# Side-chain changes in an antibody against a bacterial nucleotidyl transferase domain

The target was a bacterial polymerase nucleotidyl transferase domain-containing protein.

Target sequence: MLTSGEILTFLRNNKLTLKNKYFVTEIGLFGSFARDEQNENSDIDFLVIFEPDTPDLYSVEKELKEYLKNHFNREVDISAKKWINPVFKPLILKEAVYA

Starting antibody Fv, with VH and VL each numbered sequentially: VH: EVKLVESGGGLVQPGGSRKLSCAASGFTFSSYDMAWVRQAPGKGPEWVAFIFDRGSRKYYADTVTGRFTISRENAKNTLYLEMSSLRSEDTAMYYCARDLDPYRNDTIFGYWGQGTSVTVSS VL: DVVMTQTPLSLPVSLGDQASISCRSSQSLLYENGNTYLHWYLQKPGQSPKLLIYKVSNRASGVPDRFSGSGSGTDFTLKISRVEAEDLGVYFCSQATQAPITFGGGTKLEIK

A model of the two together, with the target as the first chain:
Amino acid sequence: MLTSGEILTFLRNNKLTLKNKYFVTEIGLFGSFARDEQNENSDIDFLVIFEPDTPDLYSVEKELKEYLKNHFNREVDISAKKWINPVFKPLILKEAVYA
Amino acid sequence: EVKLVESGGGLVQPGGSRKLSCAASGFTFSSYDMAWVRQAPGKGPEWVAFIFDRGSRKYYADTVTGRFTISRENAKNTLYLEMSSLRSEDTAMYYCARDLDPYRNDTIFGYWGQGTSVTVSS
Amino acid sequence: DVVMTQTPLSLPVSLGDQASISCRSSQSLLYENGNTYLHWYLQKPGQSPKLLIYKVSNRASGVPDRFSGSGSGTDFTLKISRVEAEDLGVYFCSQATQAPITFGGGTKLEIK
């Protein structure tokens, strides 16, 4: 079963691709994988900080989503940190684990 | 048309229990975060509980933590509030509320039901 | 918790008057993305609350343009340029910039 450690190792090994192709400055996990509560069907919840003034951010997010989905072979969600719902932000940040 | 209909209220004695339901229609229920908000007579609203669209996360006001449980059945388009150890200060109209838009990253109570009254009295 | 304080508690008006309602928060409602999650609701007699204004100044669908919201930081104002009978009721401000979501105690708009 896929683990948070395996996901974080991939992210760390591919930081240049994430930065150069997808404008990612920081990336981490939250949700079930961050809590070690995942199962075989769990979505992977990524918390992402993009470079300031990233052009066409929603297209960049879509491409990043497909890149990660194709690698891990399961559904993924991308959440840009500054756009997290303020009501849920403390919970997400408390559990987040960064690459 | 967005429609939210609460039920399950009534008169209950202190220490008692109640389960409220909210039937949702007119929108894709599973795409929206939902909340319970209550209003005591002559007072402003008080947020009670919040639940994510997939039911994975739940938040409670300090005044109800440990006594109330929010849940949802997306297949039945229904939101629930299980209340236990009820106190006189829980007496209020209880509203089911939906966020304004499905993919917003904020909470704006765009739609409210008509409410169901819970009276806790000996 | 962010405390929301409304003034006045009661606002008697004649139809056609201008009305102004104040809402103050105990902390800034500006979020890191530049948004301010300050909302206004109207509760007409015998009804549930309805969204009126969201994020300080955006009117909800179907809300007449005689309603306007303004403010920043901790100080916010709802204005009604020409009060009509359907505007009577209790107005509540709310913040959703941080948990828990909190509401003001209300301002009752009523005929003098």
């Amino acid at each position: 079963m896929l683990t948070s450690g395996e996901i974080l190792t991939f992210l760390r090994n591919n930081k240049l691709t994430l930065k150069n192709k997808y404008f990612v400055t920081e990336i981490g996990l939250f949700g079930s994988f961050a809590r070690d509560e995942q199962n075989e069907n769990s979505d992977i919840d990524f918390l992402v900080i993009f470079e300031p003034d990233t052009p066409d951010l929603y297209s960049v997010e879509k491409e990043l989503k497909e890149y990660l989905k194709n690698h891990f072979n399961r559904e993924v969600d991308i959440s840009a940190k500054k756009w997290i719902n303020p009501v849920f932000k403390p919970l997400i940040l408390k559990e987040a684990v960064y690459a | 048309e967005v429609k939210l209909v609460e039920s399950g209220g009534g008169l209950v004695q202190p220490g008692g229990s109640r389960k409220l339901s909210c039937a949702a229609s007119g929108f894709t229920f599973s795409s929206y975060d939902m909340a319970w908000v209550r209003q005591a007579p002559g007072k402003g609203p008080e947020w009670v509980a919040f639940i994510f669209d997939r039911g994975s996360r739940k938040y409670y006001a300090d005044t109800v933590t440990g006594r109330f449980t929010i849940s949802r059945e997306n297949a039945k388009n229904t939101l629930y509030l299980e209340m236990s150890s009820l106190r006189s200060e829980d007496t209020a109209m209880y509203y089911c509320a939906r966020d304004l838009d499905p993919y917003r990253n904020d909470t704006i109570f765009g739609y409210w039901g008509q409410g169901t009254s819970v009276t806790v009295s000996s | 918790d962010v405390v929301m304080t409304q003034t006045p508690l009661s606002l008697p008006v004649s139809l056609g008057d201008q009305a102004s309602i104040s809402c103050r928060s105990s902390q800034s409602l500006l979020y890191e993305n530049g948004n301010t999650y300050l909302h206004w609701y109207l509760q007409k007699p015998g009804q549930s609350p309805k969204l009126l204004i969201y994020k300080v100044s955006n009117r909800a669908s179907g809300v007449p343009d005689r309603f306007s919201g303004s403010g920043s930081g901790t100080d916010f104002t709802l204005k009604i340029s020409r009060v009509e009978a359907e505007d009577l009721g209790v107005y509540f401000c709310s913040q959703a910039t941080q948990a828990p979501i909190t509401f003001g105690g209300g301002t009752k708009l009523e005929i003098k």

All structures and binding effects described here, however plausible, were computed rather than measured.

## Round 1: VL T97L

VL T97L seemed neutral for predicted binding, so the starting design remained the reference, the best design so far. In CDR-L3, threonine had only grazed target P86, whereas leucine packed against it and formed a backbone hydrogen bond with target V87. Elsewhere, VH R57 traded its salt bridge to target E95 for one to D45, and VL N33 left target K82. The added contacts brought no net benefit.

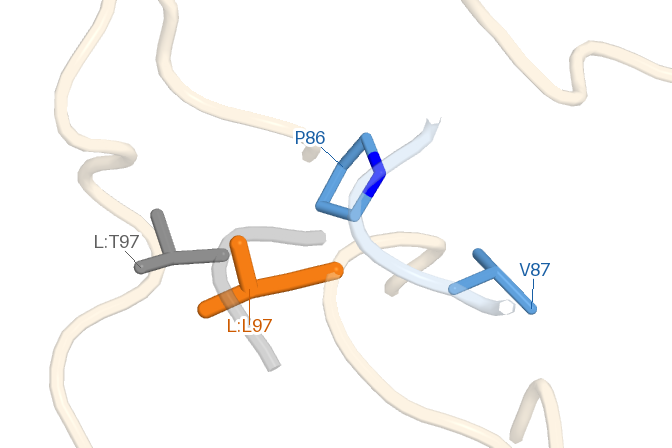
VL T97L beside target P86 and V87, with the old side chain gray, the new one orange and target residues blue. These views use one predicted model apiece and draw its polar contacts as dashes; the text goes by what most predictions agree on, which may be fewer bonds.

## Round 2: VH F50W + VL E32R

In the prediction, VH F50W + VL E32R made the binder less potent than the reference. VH F50, in CDR-H2, had packed against target F88, and VL E32, in CDR-L1, had paired with target K89 and touched K82. The variant had no reliable pose to inspect, but arginine near these lysines could have turned attraction into repulsion, and tryptophan may have crowded F88.

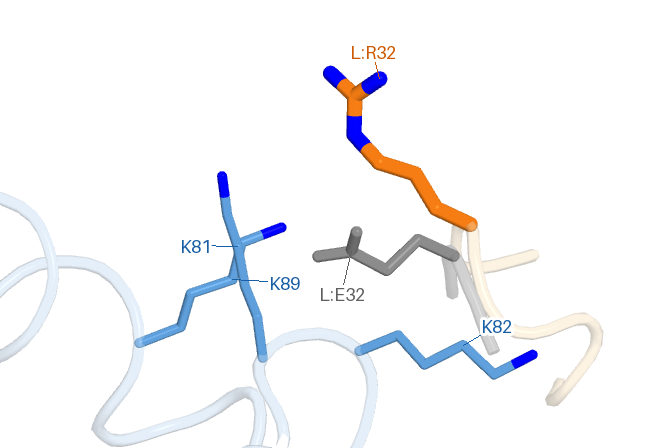
VL E32R near target K81, K82 and K89, with the variant laid onto the earlier design's pose.

## Round 3: VH N105W + VL Y31M

Against the reference, VH N105W + VL Y31M lost on predicted affinity. VH N105, in CDR-H3, had brushed the target loop from W83 to P86. VL Y31, in CDR-L1, had packed against target P86 and K89 and hydrogen-bonded to the I84 backbone. Methionine lacks tyrosine's ring and hydroxyl, and tryptophan needs much more room than asparagine. Either could have mattered, as the new pose was uncertain.

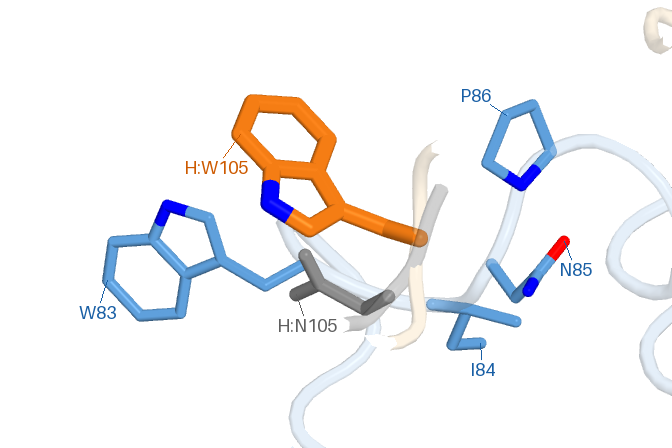
VH N105W beside target W83, I84, N85 and P86.

## Round 4: VH R54S + VH T107V + VL A96S

With VH R54S + VH T107V + VL A96S, the complex was expected to be less stable. The changes removed the charge that linked VH R54 (CDR-H2) to target D77 and the hydroxyl that linked VH T107 (CDR-H3) to target N85. VL A96 (CDR-L3) had only skimmed target P86 and V87. No dependable pose emerged, so the loss could not be assigned to one change.

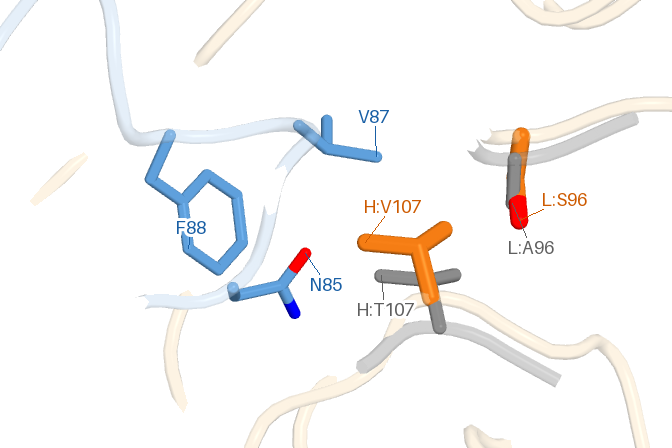
VH T107V and VL A96S near target N85, V87 and F88, with the variant laid onto the earlier design's pose.

## Round 5: VH R54K + VL A99F

VH R54K + VL A99F appeared to hurt predicted binding. Lysine kept the charge that VH R54 had offered target D77, though with different reach and geometry. In CDR-L3, phenylalanine put a large ring where VL A99 had already rested against target V87. Crowding was possible, but the variant's placement was too uncertain to show it.

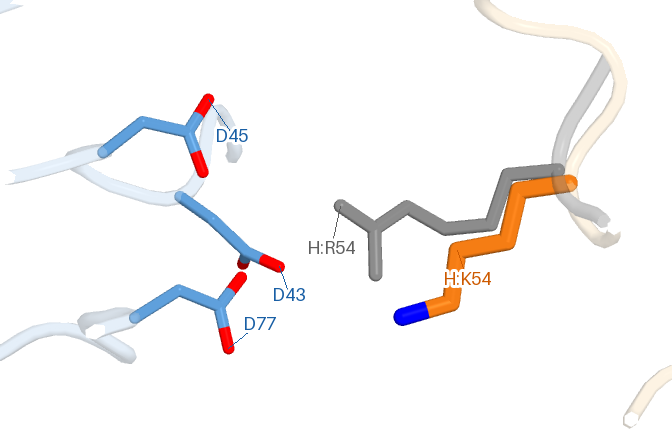
VH R54K near target D43, D45 and D77, with the variant laid onto the earlier design's pose.

## Round 6: VH F50S + VL Y31R

VH F50S + VL Y31R left the binder less potent than the reference in the model, and without a trustworthy pose. Serine removed the ring that VH F50 had set against target F88. Arginine replaced the VL Y31 ring on target P86 and brought a positive charge near K89. Both changes plausibly weakened the packing.

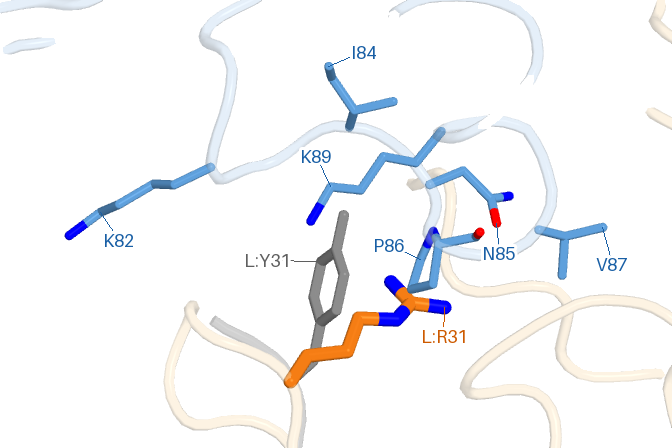
VL Y31R near target I84, P86 and K89, with the variant laid onto the earlier design's pose.

## Round 7: VH Y59S + VH T107I

The VH Y59S + VH T107I variant fell behind the reference on computed affinity. VH Y59, in CDR-H2, had covered target F88 and L91, a hydrophobic surface that serine was probably too small to bury. Isoleucine could not reproduce the hydrogen bond from VH T107 to target N85. An unresolved pose left their separate effects unknown.

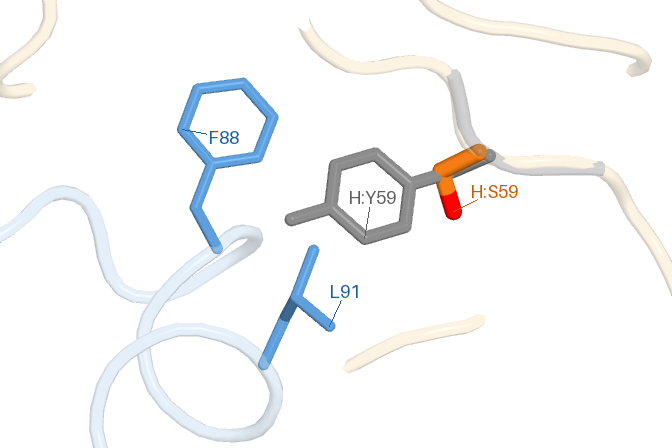
VH Y59S near target F88 and L91, with the variant laid onto the earlier design's pose.

## Round 8: VH F50Y + VL Y31V

Given VH F50Y + VL Y31V, the complex was predicted to be less stable, and its geometry was uncertain. Tyrosine added a hydroxyl to the ring facing target F88, while valine shortened the side chain that had reached target I84, P86 and K89. Each replacement of VH F50 or VL Y31 so far had accompanied a loss, suggesting that the original rings fitted well, though neither had been changed alone.

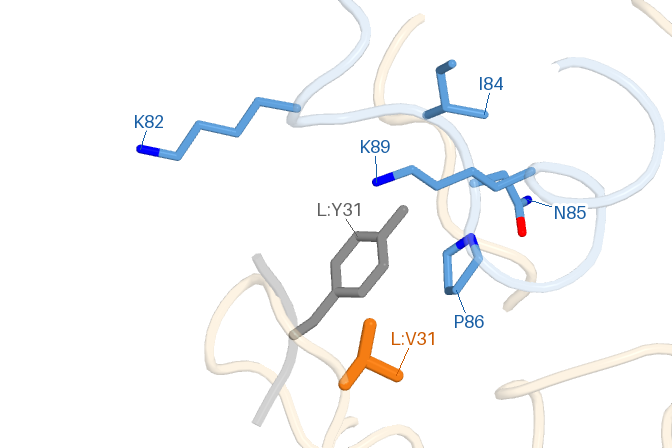
VL Y31V near target I84, P86 and K89.

## Round 9: VH F52W + VL I101V

VH F52W + VL I101V seemed to make little difference to predicted binding, and the reference stood. In CDR-H2, tryptophan kept phenylalanine's contact with target F88 and also reached F30. In CDR-L3, valine still packed against target V87, as isoleucine had. VH R104 also gained contact with target F88. Both changes preserved hydrophobic character, which may explain why the pair was tolerated.

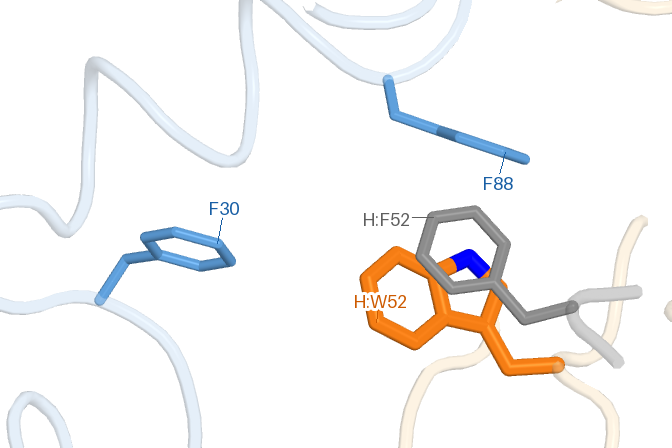
VH F52W beside target F30 and F88.

## Round 10: VH D106T + VL Y37W

VH D106T + VL Y37W lowered the binder's expected potency relative to the reference. VH D106, in CDR-H3, had made a backbone hydrogen bond to target N85, and VL Y37, in CDR-L1, had packed against target P86. A branched threonine might have reshaped the CDR loop, or tryptophan might have fitted the proline poorly. No credible pose was available to decide.

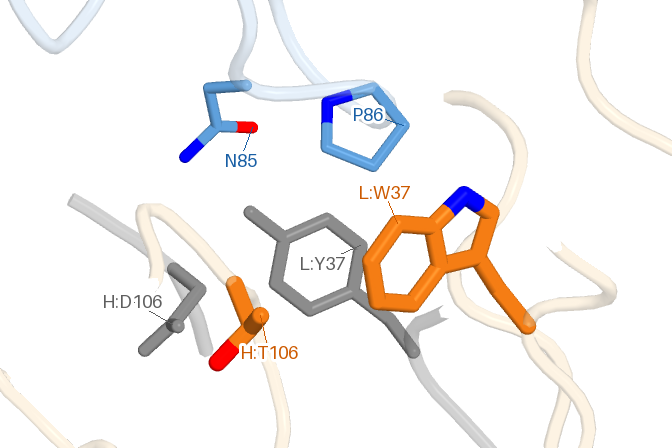
VH D106T and VL Y37W near target N85 and P86.

## Round 11: VH R57I + VH N105S + VL N35D

Against the reference, VH R57I + VH N105S + VL N35D won on predicted affinity by a wide margin and became the new reference. In CDR-H2, VH R57 had paired with target E95 but lain near the like-charged R35. Isoleucine instead packed against hydrophobic target F30 and L47. VH S105 engaged the loop that asparagine had only brushed, making backbone hydrogen bonds with target W83 and N85, hydrogen-bonding to K81, and packing against I84 and F88. VL N35, in CDR-L1, had grazed target W83, and aspartate made no lasting contact.

The pose shifted. VH D33 gained a salt bridge to target K81, and VH F52 reached target L47 and K81. VL Y31 lost its contacts with target I84 and K89, and VL E32 its salt bridge. The closer VH fit probably outweighed these losses, although no single change could be credited.

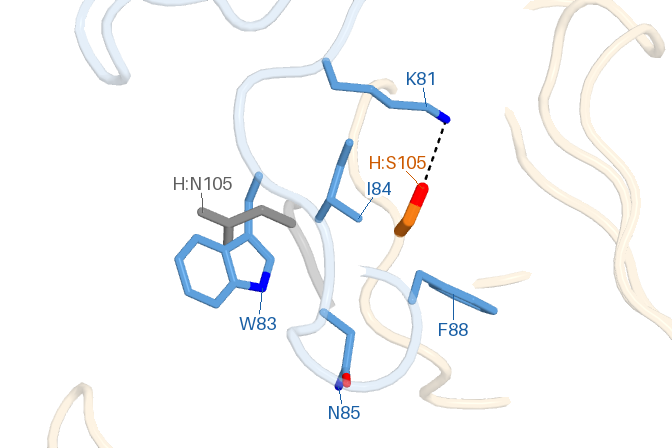
VH N105S beside target K81, W83, I84, N85 and F88, with the old binder laid onto the new pose.

## Round 12: VH I57V + VL Y31M + VL A96G

With VH I57V + VL Y31M + VL A96G, the modelled complex was far less stable. The shorter valine kept target F30 but lost L47. Methionine hardly touched target P86, on which tyrosine had packed, and glycine, like alanine, made only glancing contacts. VH S105 also lost its bonds to target K81 and W83, despite added bonding to N85. Thinner packing at several sites probably loosened the fit.

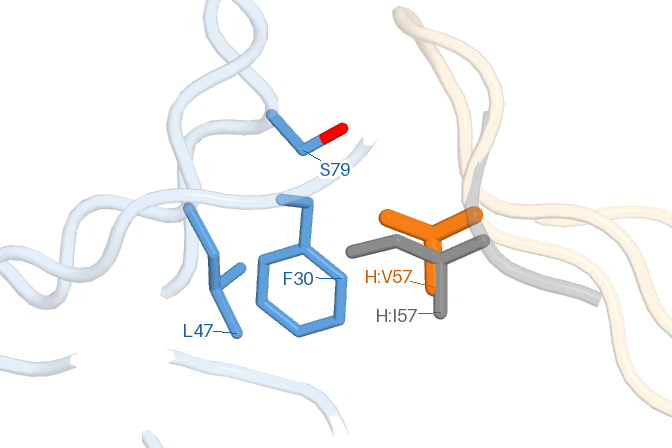
VH I57V near target F30, L47 and S79.

## Round 13: VH D33Q

VH D33Q appeared to harm predicted binding. In CDR-H1, the salt bridge to target K81 became a hydrogen bond from neutral glutamine, and VH S105 lost its own bond to that lysine. Because this change was made alone, it suggested that K81 was better served by a short, negatively charged partner.

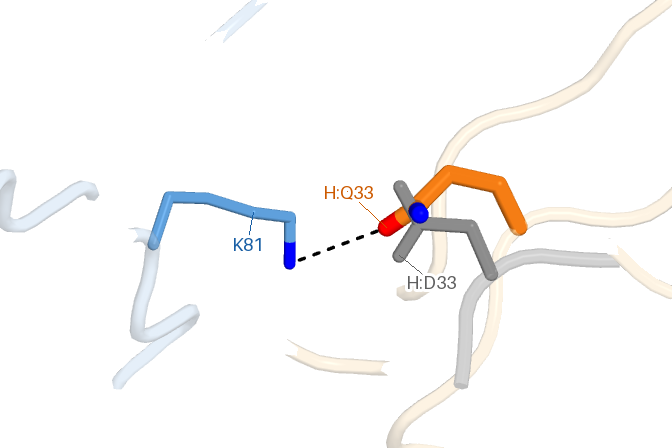
VH D33Q beside target K81.

## Round 14: VH R54S + VH S56A

VH R54S + VH S56A made the binder more potent in the prediction, and the variant became the reference. In the shifted pose, VH R54 had paired with target E61, bonded to the I78 backbone and packed against I78 and S79. Serine kept the packing on S79 and hydrogen-bonded to it. Nearby in CDR-H2, VH A56 packed against target D45, which serine had scarcely reached. VH D53 gained a bond to the target A80 backbone, although it now lay near the like-charged E61.

Small side chains may have let CDR-H2 settle against the target's strands. VH R54S had been part of a loss in round 4, but with other accompanying changes and before the pose shifted.

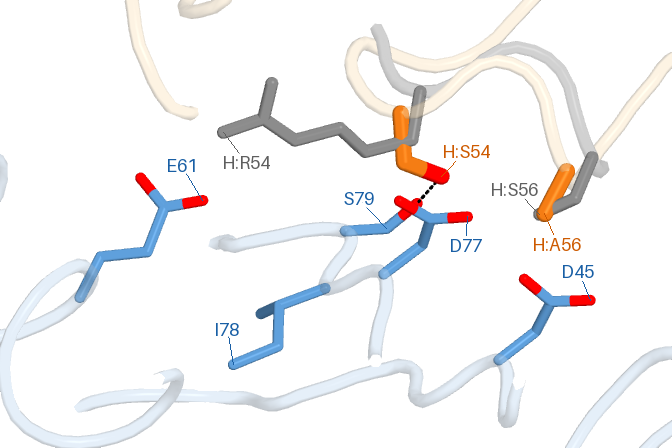
VH R54S and VH S56A near target D45, E61, D77, I78 and S79.

## Round 15: VH A56L

The VH A56L variant lost heavily to the reference on computed affinity. Leucine kept alanine's contact with target D45 and added F30, while VH F52 and VH Y59 reached target I92. These gains did not explain the loss. One possibility was that a bulky nonpolar group buried the charge of D45 or strained the CDR loop.

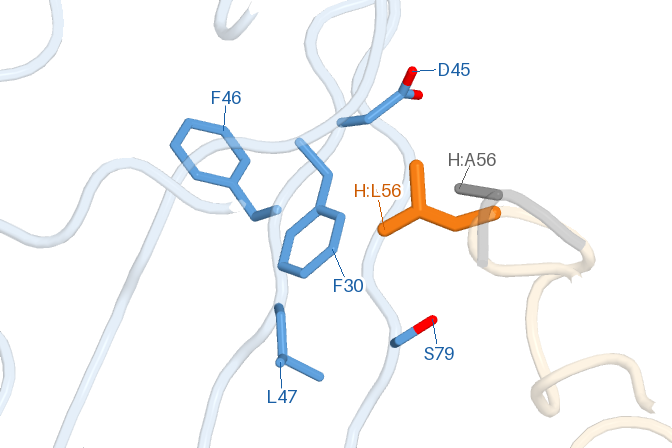
VH A56L near target F30, D45 and L47.

## Round 16: VH S105T

Once the binder acquired VH S105T, the complex was predicted to be much less stable. Threonine packed against target K81 and I84 but lost serine's backbone hydrogen bonds with W83 and N85 and its contact with F88. The pose shifted, and the VH D33 salt bridge moved from target K81 to K82. The extra methyl group probably obstructed the close approach of the two backbones.

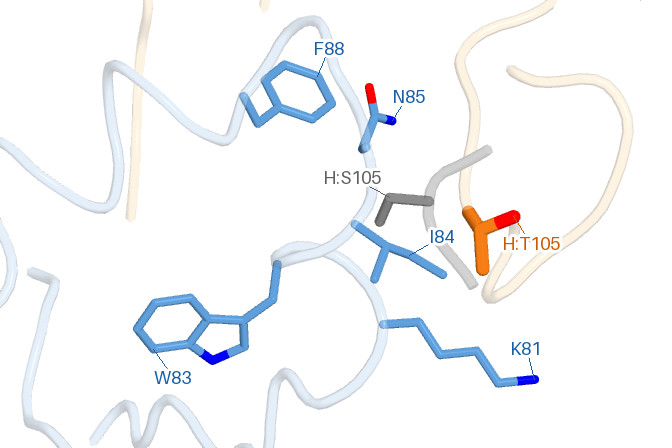
VH S105T beside target K81, W83, I84, N85 and F88.

## Round 17: VH T107V

VH T107V seemed to help predicted binding and was carried into the reference. Valine gave up threonine's hydrogen bond to target N85 but packed against both N85 and F88. VH F52 also gained contact with target S79, and VH S54 with target I78. In this pose, a nonpolar group of similar size apparently suited the site better than a hydroxyl. The losses involving valine and isoleucine in rounds 4 and 7 had included other changes and preceded the shift in pose.

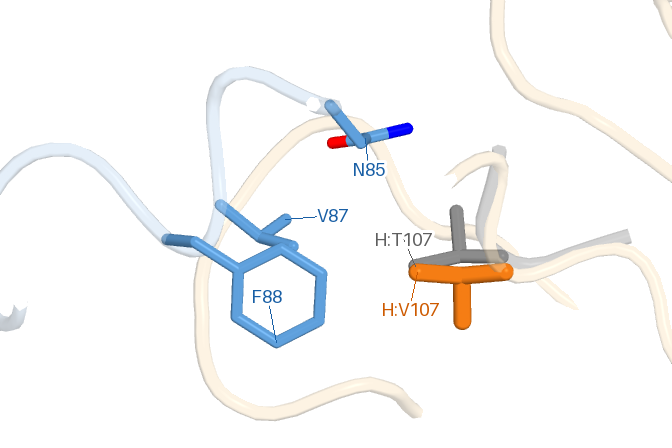
VH T107V beside target N85, V87 and F88.

## The resulting design

The best design carried VH R54S + VH S56A + VH R57I + VH N105S + VH T107V + VL N35D. Its predicted binding was far better than that of the starting design, and its interface was modelled with confidence.

Final sequences: VH: EVKLVESGGGLVQPGGSRKLSCAASGFTFSSYDMAWVRQAPGKGPEWVAFIFDSGAIKYYADTVTGRFTISRENAKNTLYLEMSSLRSEDTAMYYCARDLDPYRSDVIFGYWGQGTSVTVSS VL: DVVMTQTPLSLPVSLGDQASISCRSSQSLLYENGDTYLHWYLQKPGQSPKLLIYKVSNRASGVPDRFSGSGSGTDFTLKISRVEAEDLGVYFCSQATQAPITFGGGTKLEIK

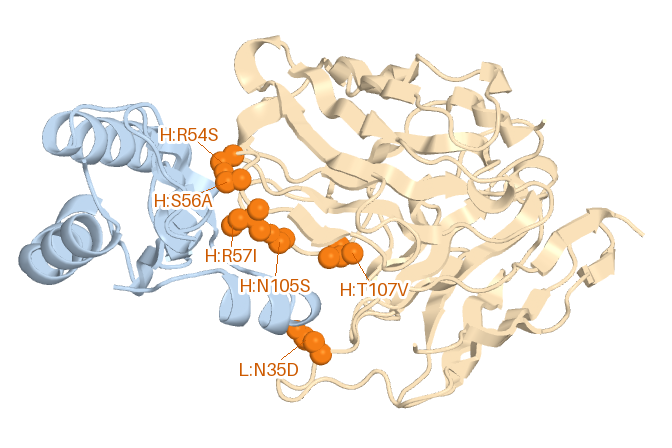
The whole final complex, with the target pale blue, the binder pale orange and side chains that differ from the start as orange spheres.

## What the predictions favored

The predictions favored hydrophobic cover for target F88 and L91, supplied by aromatic VH F50, VH F52 and VH Y59 and compact VH V107, with VH I57 reaching target F30 and L47. Tyrosines at VL 31 and VL 37 covered target P86, and VH Y103 packed against target L57 and Y58, although the need for that last contact was untested.

On the polar side, they favored an acidic partner for target K81 at VH 33, and serine at VH 105, where the backbone paired with target W83 and N85. Small residues, VH S54 and VH A56, suited the strands around target S79 and D45.

The clearest things to avoid were added bulk at VH 56 or VH 105 and loss of the charge at VH 33. Replacing the contacting rings at VH 50, VH 59, VL 31 or VL 37 also looked risky, though that evidence came only from combined changes. Close fit appeared to matter more than extra contacts, and a change that accompanied a loss in one setting could be favored in another.